Researcher: What is the target, and where does the binder sit?

Modeller: It is a BolA family transcriptional regulator from Alphaproteobacteria, possibly just one domain. An antibody Fv covers a strand, the following loop and a neighbouring helix. All structures and outcomes here are computed, with no assay behind them.

Researcher: The target sequence is: MPVSYDQISELLTKNMPDAKWELIDMVGDNNHWSLTITSEHFKGKPRVMQHKMVNEALKTILGGDLHALKITTKTEG

The starting Fv, numbered sequentially along each chain, is: VH: EVQLQESGPSLVKPSQTLSLTCSVTGDSVTDNYWSWIRKFPGNKLEYMGYIDDEGDTHYHPSLKSRISITRDTSKNQYYLQLNSVTTEDTATYYCARIQFQYWGQGTSVTVSS VL: DIVLTQSPATLSVTPGDSVSLSCRASQSVDDKLHWYQQKSHESPRLLIKYIKHRASGIPSRFSGSGSGTDFTLSINSVETEDFGMYFCQQAKGTNPTFGGGTKLEIK

Co-folded model of the target and the binder:
């Protein structure tokens, strides 16, 4: 099932309220998203853990229908 | 911060090729998608095409026979070539990262004898 | 191509007035509708993305609404710096298109 901008942005706002992020639907199909996200909570954690935190924040909409979410995590930015 | 800057000639003769450069800082041309957009006299904006993160291109169908978008990853630049120009190609040309949050300042190109 | 029809072509107002600018798409663009402001001799400036989300640094007097094929940009209490061109733009698929623009000018 395609995932809208609002569905992703609402979860990020709710579950990662400190984060700053840029969310782009790369091909305009609600199915190929690029997320760049910065959070103070990423500091001191390996990249795998940073990505796990983002995946946990979005888990309710990623039930197998989102085929491509490119995640870029930043500690400053 | 992502910044884009167009460069190239401001005057091109009909039937020649328009060649423009977009220099990118603050991001890599191998990340994201990179586009060319032009604004005609009378304020009409026209999307022309993009080059994606893998180097593959997508062009507006009306331009597909005349347009080429390429890149040089070592210089972090991407390019527009528009062949066989006419006076109808007179416009301000912008480079922009797709979703169009970041635009260059624009470069005015006149096609005239 | 998806055609975006903006109306009115020109909107003359006094600072302090509230206005709405219309954008109608020839087919559904889902939530892929964005609004730009362009002043003379400047590059377009992203105002609203995905129908209703203000871009960073955009004043709260700007808001967007709509769905499917009918979209509105609203400016509550127009400021003098708001005069200029406004474009809607759709990004559904790989061929973005722009509306013809609405010129917001001082009455």
């Amino acid at each position: 099932m395609p995932v809208s901008y609002d569905q992703i942005s609402e979860l990020l706002t709710k579950n990662m309220p400190d984060a700053k992020w840029e969310l782009i639907d790369m091909v305009g199909d609600n199915n190929h998203w690029s997320l760049t996200i910065t959070s103070e909570h990423f500091k001191g954690k390996p990249r795998v853990m940073q990505h796990k935190m983002v995946n946990e924040a979005l888990k309710t909409i990623l039930g197998g229908d989102l085929h491509a979410l490119k995640i870029t995590t930043k500690t400053e930015g | 911060e992502v910044q884009l800057q167009e460069s190239g000639p401001s005057l091109v003769k009909p039937s020649q090729t328009l060649s423009l450069t977009c220099s990118v800082t603050g991001d890599s041309v191998t990340d994201n998608y990179w586009s060319w957009i032009r604004k005609f006299p009378g304020n009409k904006l026209e999307y022309m095409g993009y080059i994606d993160d893998e180097g593959d291109t997508h062009y507006h169908p009306s331009l597909k026979s005349r347009i080429s978008i390429t890149r040089d990853t070592s210089k972090n630049q991407y390019y527009l070539q528009l062949n066989s120009v006419t006076t109808e190609d007179t416009a301000t040309y912008y480079c922009a990262r797709i979703q169009f949050q970041y635009w260059g300042q624009g470069t005015s190109v006149t096609v005239s004898s | 191509d998806i055609v975006l029809t903006q109306s009115p072509a020109t909107l003359s107002v006094t600072p302090g007035d509230s206005v709405s600018l219309s954008c109608r798409a020839s087919q559904s663009v889902d939530d892929k509708l964005h609004w730009y402001q362009q002043k003379s001799h400047e590059s377009p400036r992203l105002l609203i993305k995905y129908i209703k989300h203000r871009a960073s640094g955009i004043p709260s007097r700007f808001s967007g609404s709509g769905s499917g094929t009918d979209f509105t940009l609203s400016i509550n209490s127009v400021e003098t710096e708001d005069f200029g061109m406004y474009f809607c733009q759709q990004a559904k698929g790989t061929n973005p298109t722009f509306g013809g623009g609405t010129k917001l000018e001082i009455k």

Does the variant with heavy-chain arginine 97 to leucine and light-chain alanine 91 to isoleucine bind less well than this parent sequence?

Modeller: Yes, far less well in the prediction, with no reliable placement on the target. Arg97 forms a salt bridge with target Glu22, which leucine cannot do, while Ala91 only grazes target Gly28. Either change could be responsible.

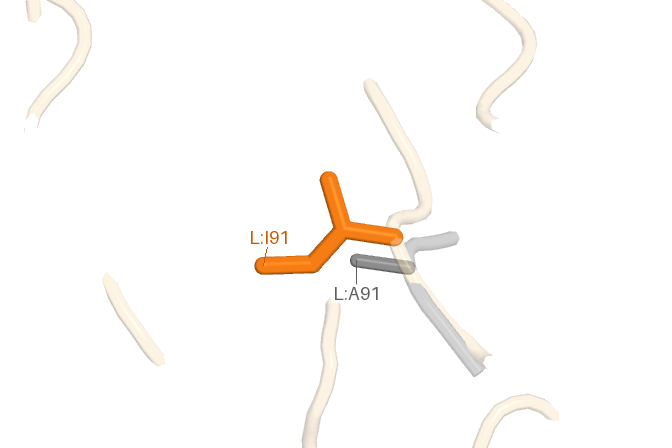
Light-chain alanine 91 to isoleucine, old side chain gray and new orange, with no target residue (blue elsewhere) near enough to draw. Only one of the repeated predictions is pictured each time, with dashes for its possible hydrogen bonds; the text goes by what most predictions agree on, which may be fewer bonds.

Researcher: Does light-chain aspartate 31 to serine weaken the interaction?

Modeller: Yes, it is predicted to. Asp31, in CDR-L1, hydrogen-bonds to the backbone of target Tyr5, whereas serine, perhaps too short, makes no lasting contact. Light-chain Lys32 and Tyr50 also lose contacts with target Asp25.

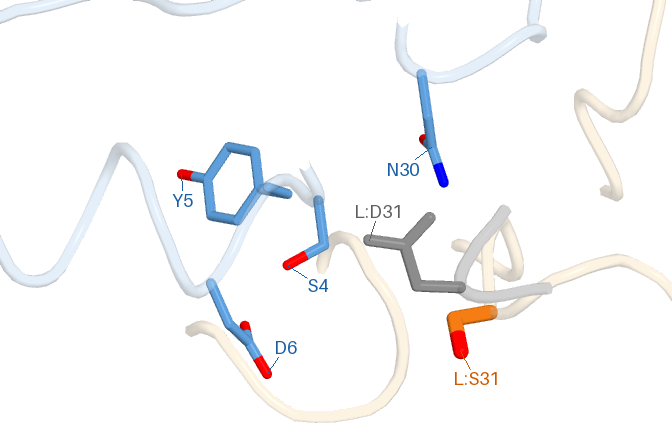
Light-chain aspartate 31 to serine, beside target Ser4, Tyr5, Asp6 and Asn30.

Researcher: Heavy-chain arginine 97 to lysine with light-chain tyrosine 50 to arginine: keep or toss?

Modeller: Toss; predicted binding is far worse, and the complex is too uncertain to read. The parent's Tyr50 rests against target Tyr5 and Trp33 and hydrogen-bonds to the Asp25 backbone. Losing that ring may matter, as may lysine's shorter reach toward target Glu22.

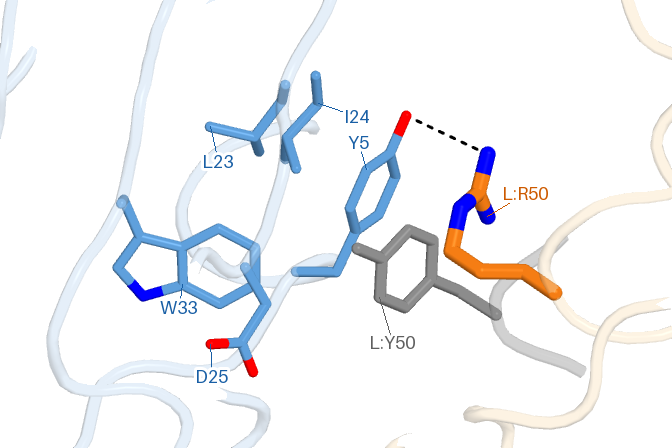
Light-chain tyrosine 50 to arginine, beside target Tyr5, Asp25 and Trp33.

Researcher: Does the heavy-chain isoleucine 98 to histidine variant bind less well?

Modeller: No, it is predicted to bind better, and becomes the parent sequence. This CDR-H3 isoleucine only brushes target Met26. Histidine hydrogen-bonds to that residue's backbone, which a hydrocarbon side chain cannot do.

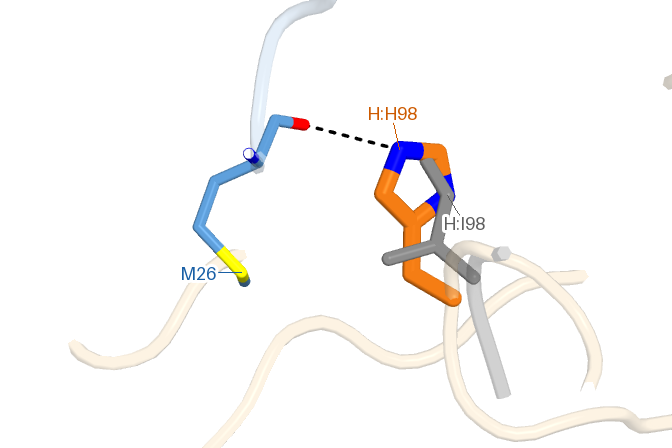
Heavy-chain isoleucine 98 to histidine, beside target Met26.

Researcher: Does light-chain tyrosine 50 to leucine weaken the interaction?

Modeller: Yes, in the model. Leucine still meets target Tyr5 but gives up Trp33 and Asp25, and light-chain Gly93 loses its backbone hydrogen bond to target Gly28. New contacts from light-chain Lys49 to target Tyr5 and Leu23 apparently do not compensate.

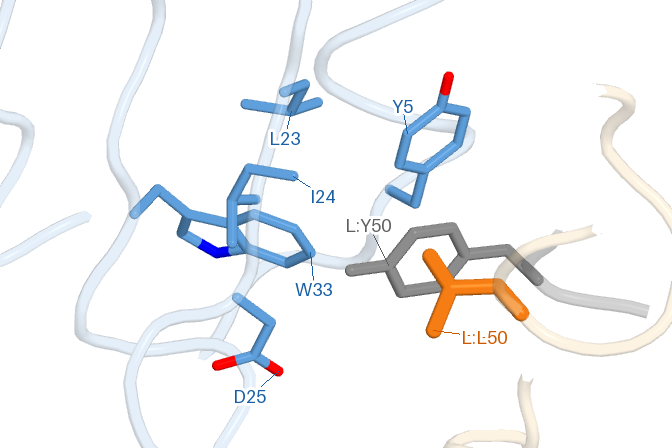
Light-chain tyrosine 50 to leucine, beside target Tyr5, Asp25 and Trp33.

Researcher: Light-chain alanine 91 to isoleucine, alone: keep or toss?

Modeller: Toss; computed binding worsens. Both side chains only graze target Gly28, but light-chain Lys32 and Tyr50 stop packing against target Asp25. The added bulk probably displaces its neighbours.

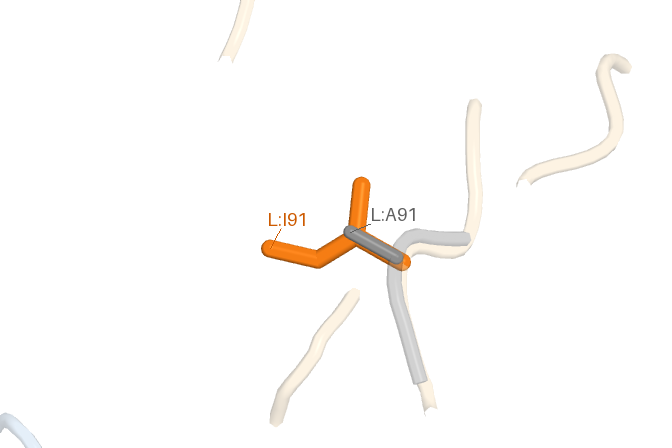
Light-chain alanine 91 to isoleucine, with no target residue close enough to draw.

Researcher: Does the heavy-chain histidine 98 to leucine variant bind less well?

Modeller: Yes, that is the prediction. Leucine skims target Ile24 and Met26 without the backbone hydrogen bond, reinforcing the idea that a polar group helps here.

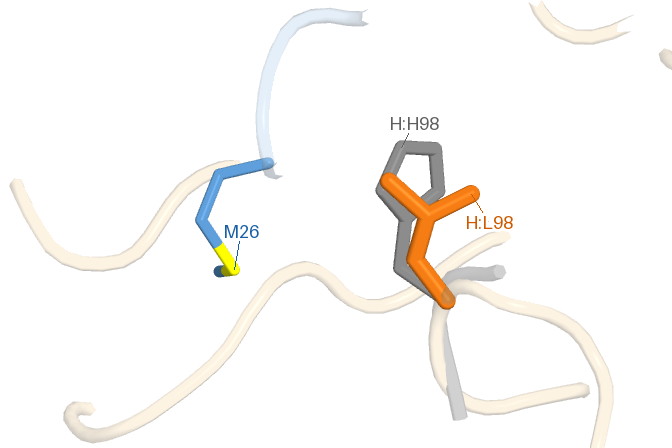
Heavy-chain histidine 98 to leucine, beside target Met26.

Researcher: Does heavy-chain histidine 98 to phenylalanine with light-chain glycine 93 to leucine weaken the interaction?

Modeller: Yes, the modelled interaction weakens. Phenylalanine trades the hydrogen bond to target Met26 for packing, and heavy-chain Gln99 loses its bond to the target's Asp25 backbone. Leu93 keeps the backbone bond to target Gly28 and adds one to Val27. The two changes' effects cannot be separated.

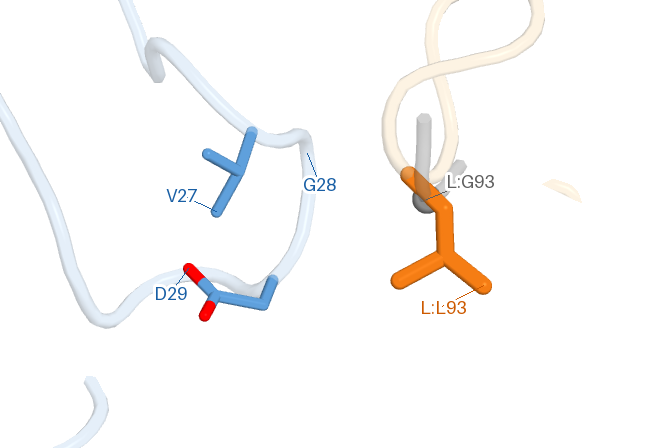
Light-chain glycine 93 to leucine, beside target Val27, Gly28 and Asp29.

Researcher: Light-chain tyrosine 50 to glutamate: keep or toss?

Modeller: Either; predicted binding is about the same, so the parent stays. Like leucine, glutamate retains only target Tyr5. Light-chain Lys49 gains a bond to the target's Leu23 backbone and heavy-chain Gln99 packs against target Met26, but heavy-chain His98 loses its hydrogen bond and heavy-chain Asp53 its salt bridge to target Lys70. The contacts do not clearly explain why glutamate fares better than leucine.

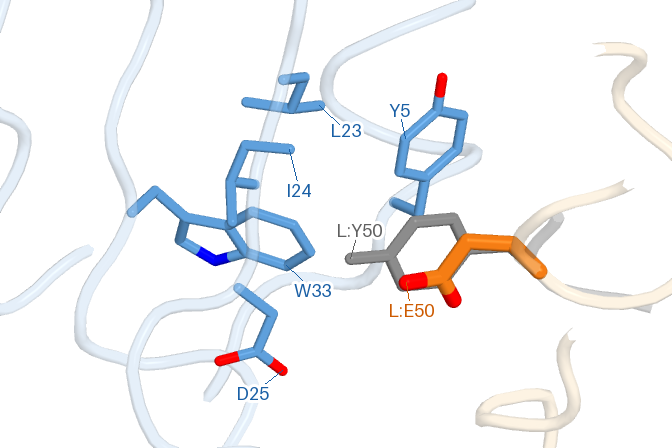
Light-chain tyrosine 50 to glutamate, beside target Tyr5, Asp25 and Trp33.

Researcher: Does the variant with heavy-chain asparagine 32 to methionine and light-chain leucine 33 to phenylalanine bind less well?

Modeller: No, it is expected to bind better, and both changes enter the parent sequence. Asn32, in CDR-H1, hardly reaches target Met26; the longer, hydrophobic methionine settles against it, as does heavy-chain Gln99. Neither light-chain Leu33 nor Phe33 steadily touches the target, though an indirect contribution remains possible.

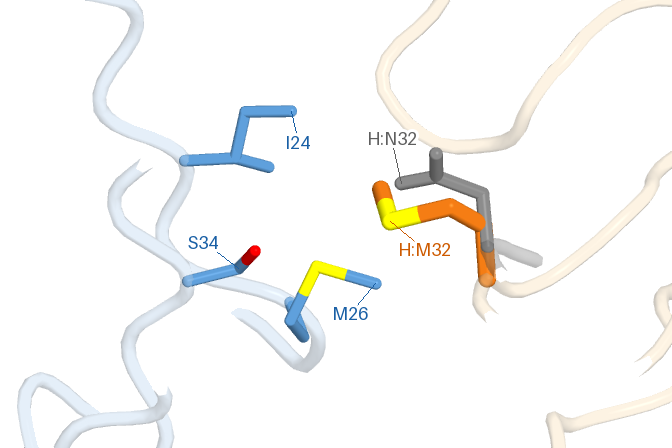
Heavy-chain asparagine 32 to methionine, beside target Ile24, Met26 and Ser34.

Researcher: Does light-chain lysine 32 to histidine with light-chain lysine 52 to serine weaken the interaction?

Modeller: Yes, by prediction. Histidine hydrogen-bonds to target Asp25 but lacks lysine's salt bridge there and its hydrogen bond to Asn30. Ser52 gives up the salt bridge to target Asp6, so both acidic residues lose a charged partner.

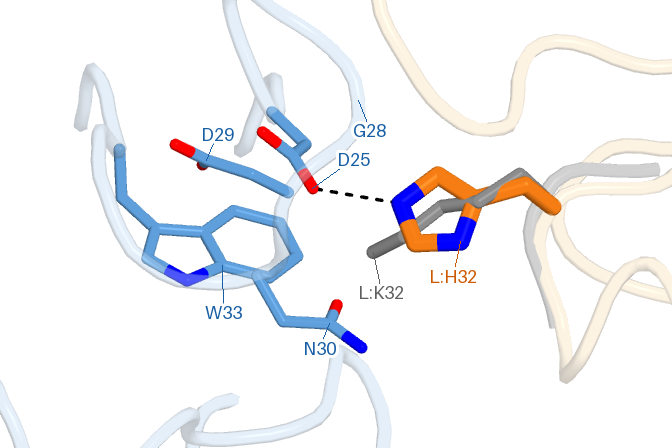
Light-chain lysine 32 to histidine, beside target Asp25, Gly28 and Asn30.

Researcher: Light-chain histidine 53 to arginine: keep or toss?

Modeller: Toss; modelled binding worsens. This CDR-L2 position still lies against target Tyr5, and its hydrogen bond to Asp6 becomes a salt bridge. However, light-chain Lys52 loses its own bridge to Asp6, and light-chain Asp31 its bond to Tyr5. Arginine seems to compete with its neighbour.

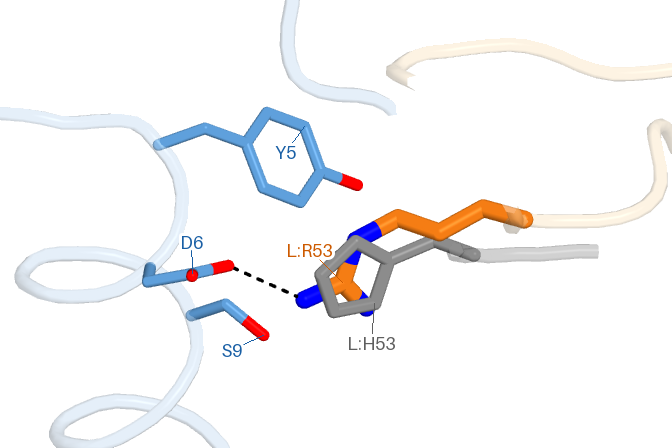
Light-chain histidine 53 to arginine, beside target Tyr5, Asp6 and Ser9.

Researcher: Does the variant with only light-chain lysine 32 to histidine bind less well?

Modeller: Yes, it is predicted to, even with Lys52 intact. The ring contacts target Asp25, Gly28 and Asn30, but light-chain Tyr50 again stops packing against target Asp25, and heavy-chain Gln99 against target Met26. The ring may crowd this spot.

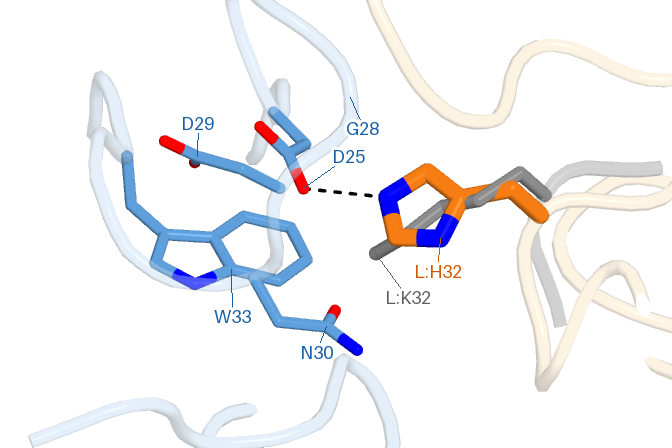
Light-chain lysine 32 to histidine, beside target Asp25, Asn30 and Trp33.

Researcher: Does light-chain lysine 32 to asparagine weaken the interaction?

Modeller: No, the predicted interaction tightens, and this becomes the parent sequence. Asparagine hydrogen-bonds to target Asp25 and touches Gly28, while light-chain Asp31 takes over the hydrogen bond to target Asn30. The salt bridge is apparently dispensable when a compact polar residue fits.

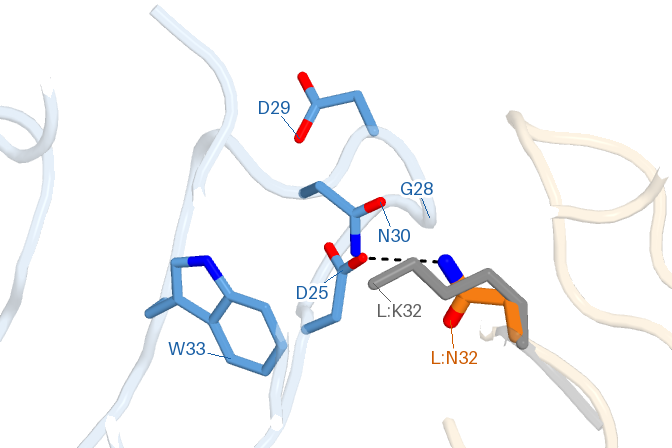
Light-chain lysine 32 to asparagine, beside target Asp25, Gly28 and Asn30.

Researcher: Light-chain asparagine 32 to tyrosine: keep or toss?

Modeller: Toss; computed binding is far worse. Tyrosine hydrogen-bonds to target Asp25 and Asn30, but light-chain Asp31 loses its bonds to target Tyr5 and Asn30, and light-chain Tyr50 its packing against Asp25. As with histidine, the ring probably costs its neighbours more than it gains.

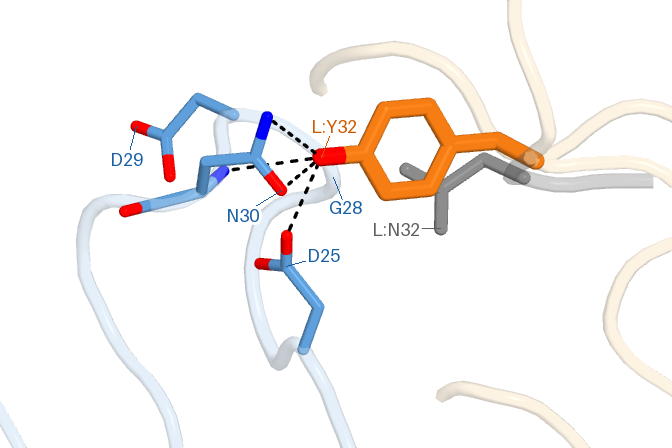
Light-chain asparagine 32 to tyrosine, beside target Asp25, Gly28 and Asn30.

Researcher: Does the heavy-chain tyrosine 33 to phenylalanine variant bind less well?

Modeller: No, about as well in the prediction, so tyrosine stays. Both rings lie against target Met26, suggesting that the hydroxyl contributes little.

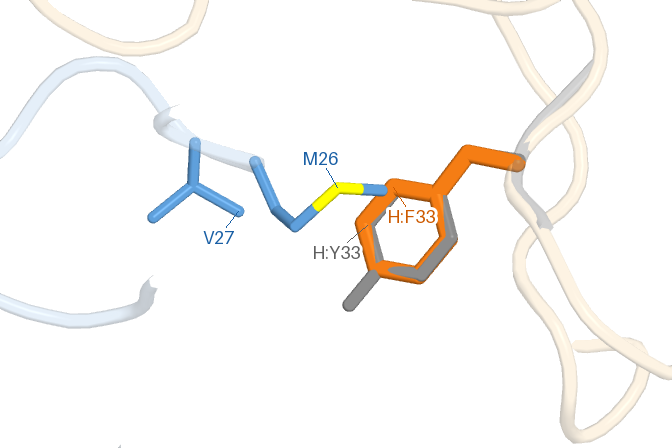
Heavy-chain tyrosine 33 to phenylalanine, beside target Met26 and Val27.

Researcher: Which design is best overall?

Modeller: The one with heavy-chain Met32 and His98 and light-chain Asn32 and Phe33. Its interface is confidently modelled, and it is predicted to bind far better than the start. Its sequence is: VH: EVQLQESGPSLVKPSQTLSLTCSVTGDSVTDMYWSWIRKFPGNKLEYMGYIDDEGDTHYHPSLKSRISITRDTSKNQYYLQLNSVTTEDTATYYCARHQFQYWGQGTSVTVSS VL: DIVLTQSPATLSVTPGDSVSLSCRASQSVDDNFHWYQQKSHESPRLLIKYIKHRASGIPSRFSGSGSGTDFTLSINSVETEDFGMYFCQQAKGTNPTFGGGTKLEIK

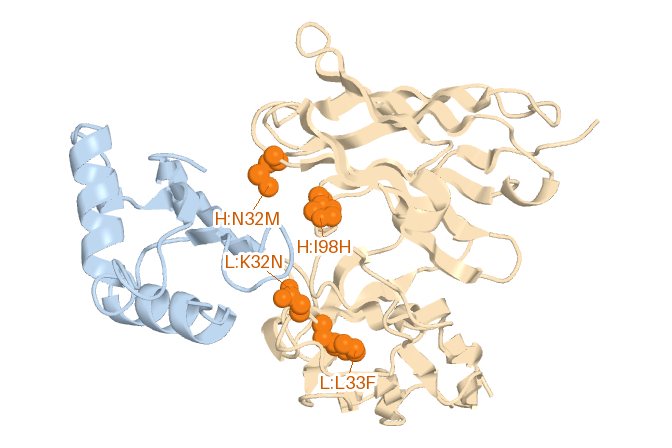
The final complex, target pale blue and binder pale orange, with changed side chains as orange spheres.

Researcher: What does this target want from a binder?

Modeller: The predictions favor hydrophobic cover for target Met26, from methionine at heavy-chain 32 and an aromatic ring at 33. Heavy-chain Gln99 hydrogen-bonds to the adjacent target backbone. Histidine beats hydrophobic residues at heavy-chain 98, although its own hydrogen bond is not evident in the final model. Heavy-chain Arg97 pairs with target Glu22 and seems worth keeping, though it is never changed alone.

On the light chain, they favor Asp31 for target Tyr5 and Asn30, a compact Asn32 for target Asp25, and Lys52 with His53 for target Asp6. Position 50 suits tyrosine or glutamate, and Gly93 bonds to the target's Gly28 backbone. They disfavor light-chain rings at 32, leucine at 50, arginine at 53 and bulk at 91, all of which disturb contacts made by other residues.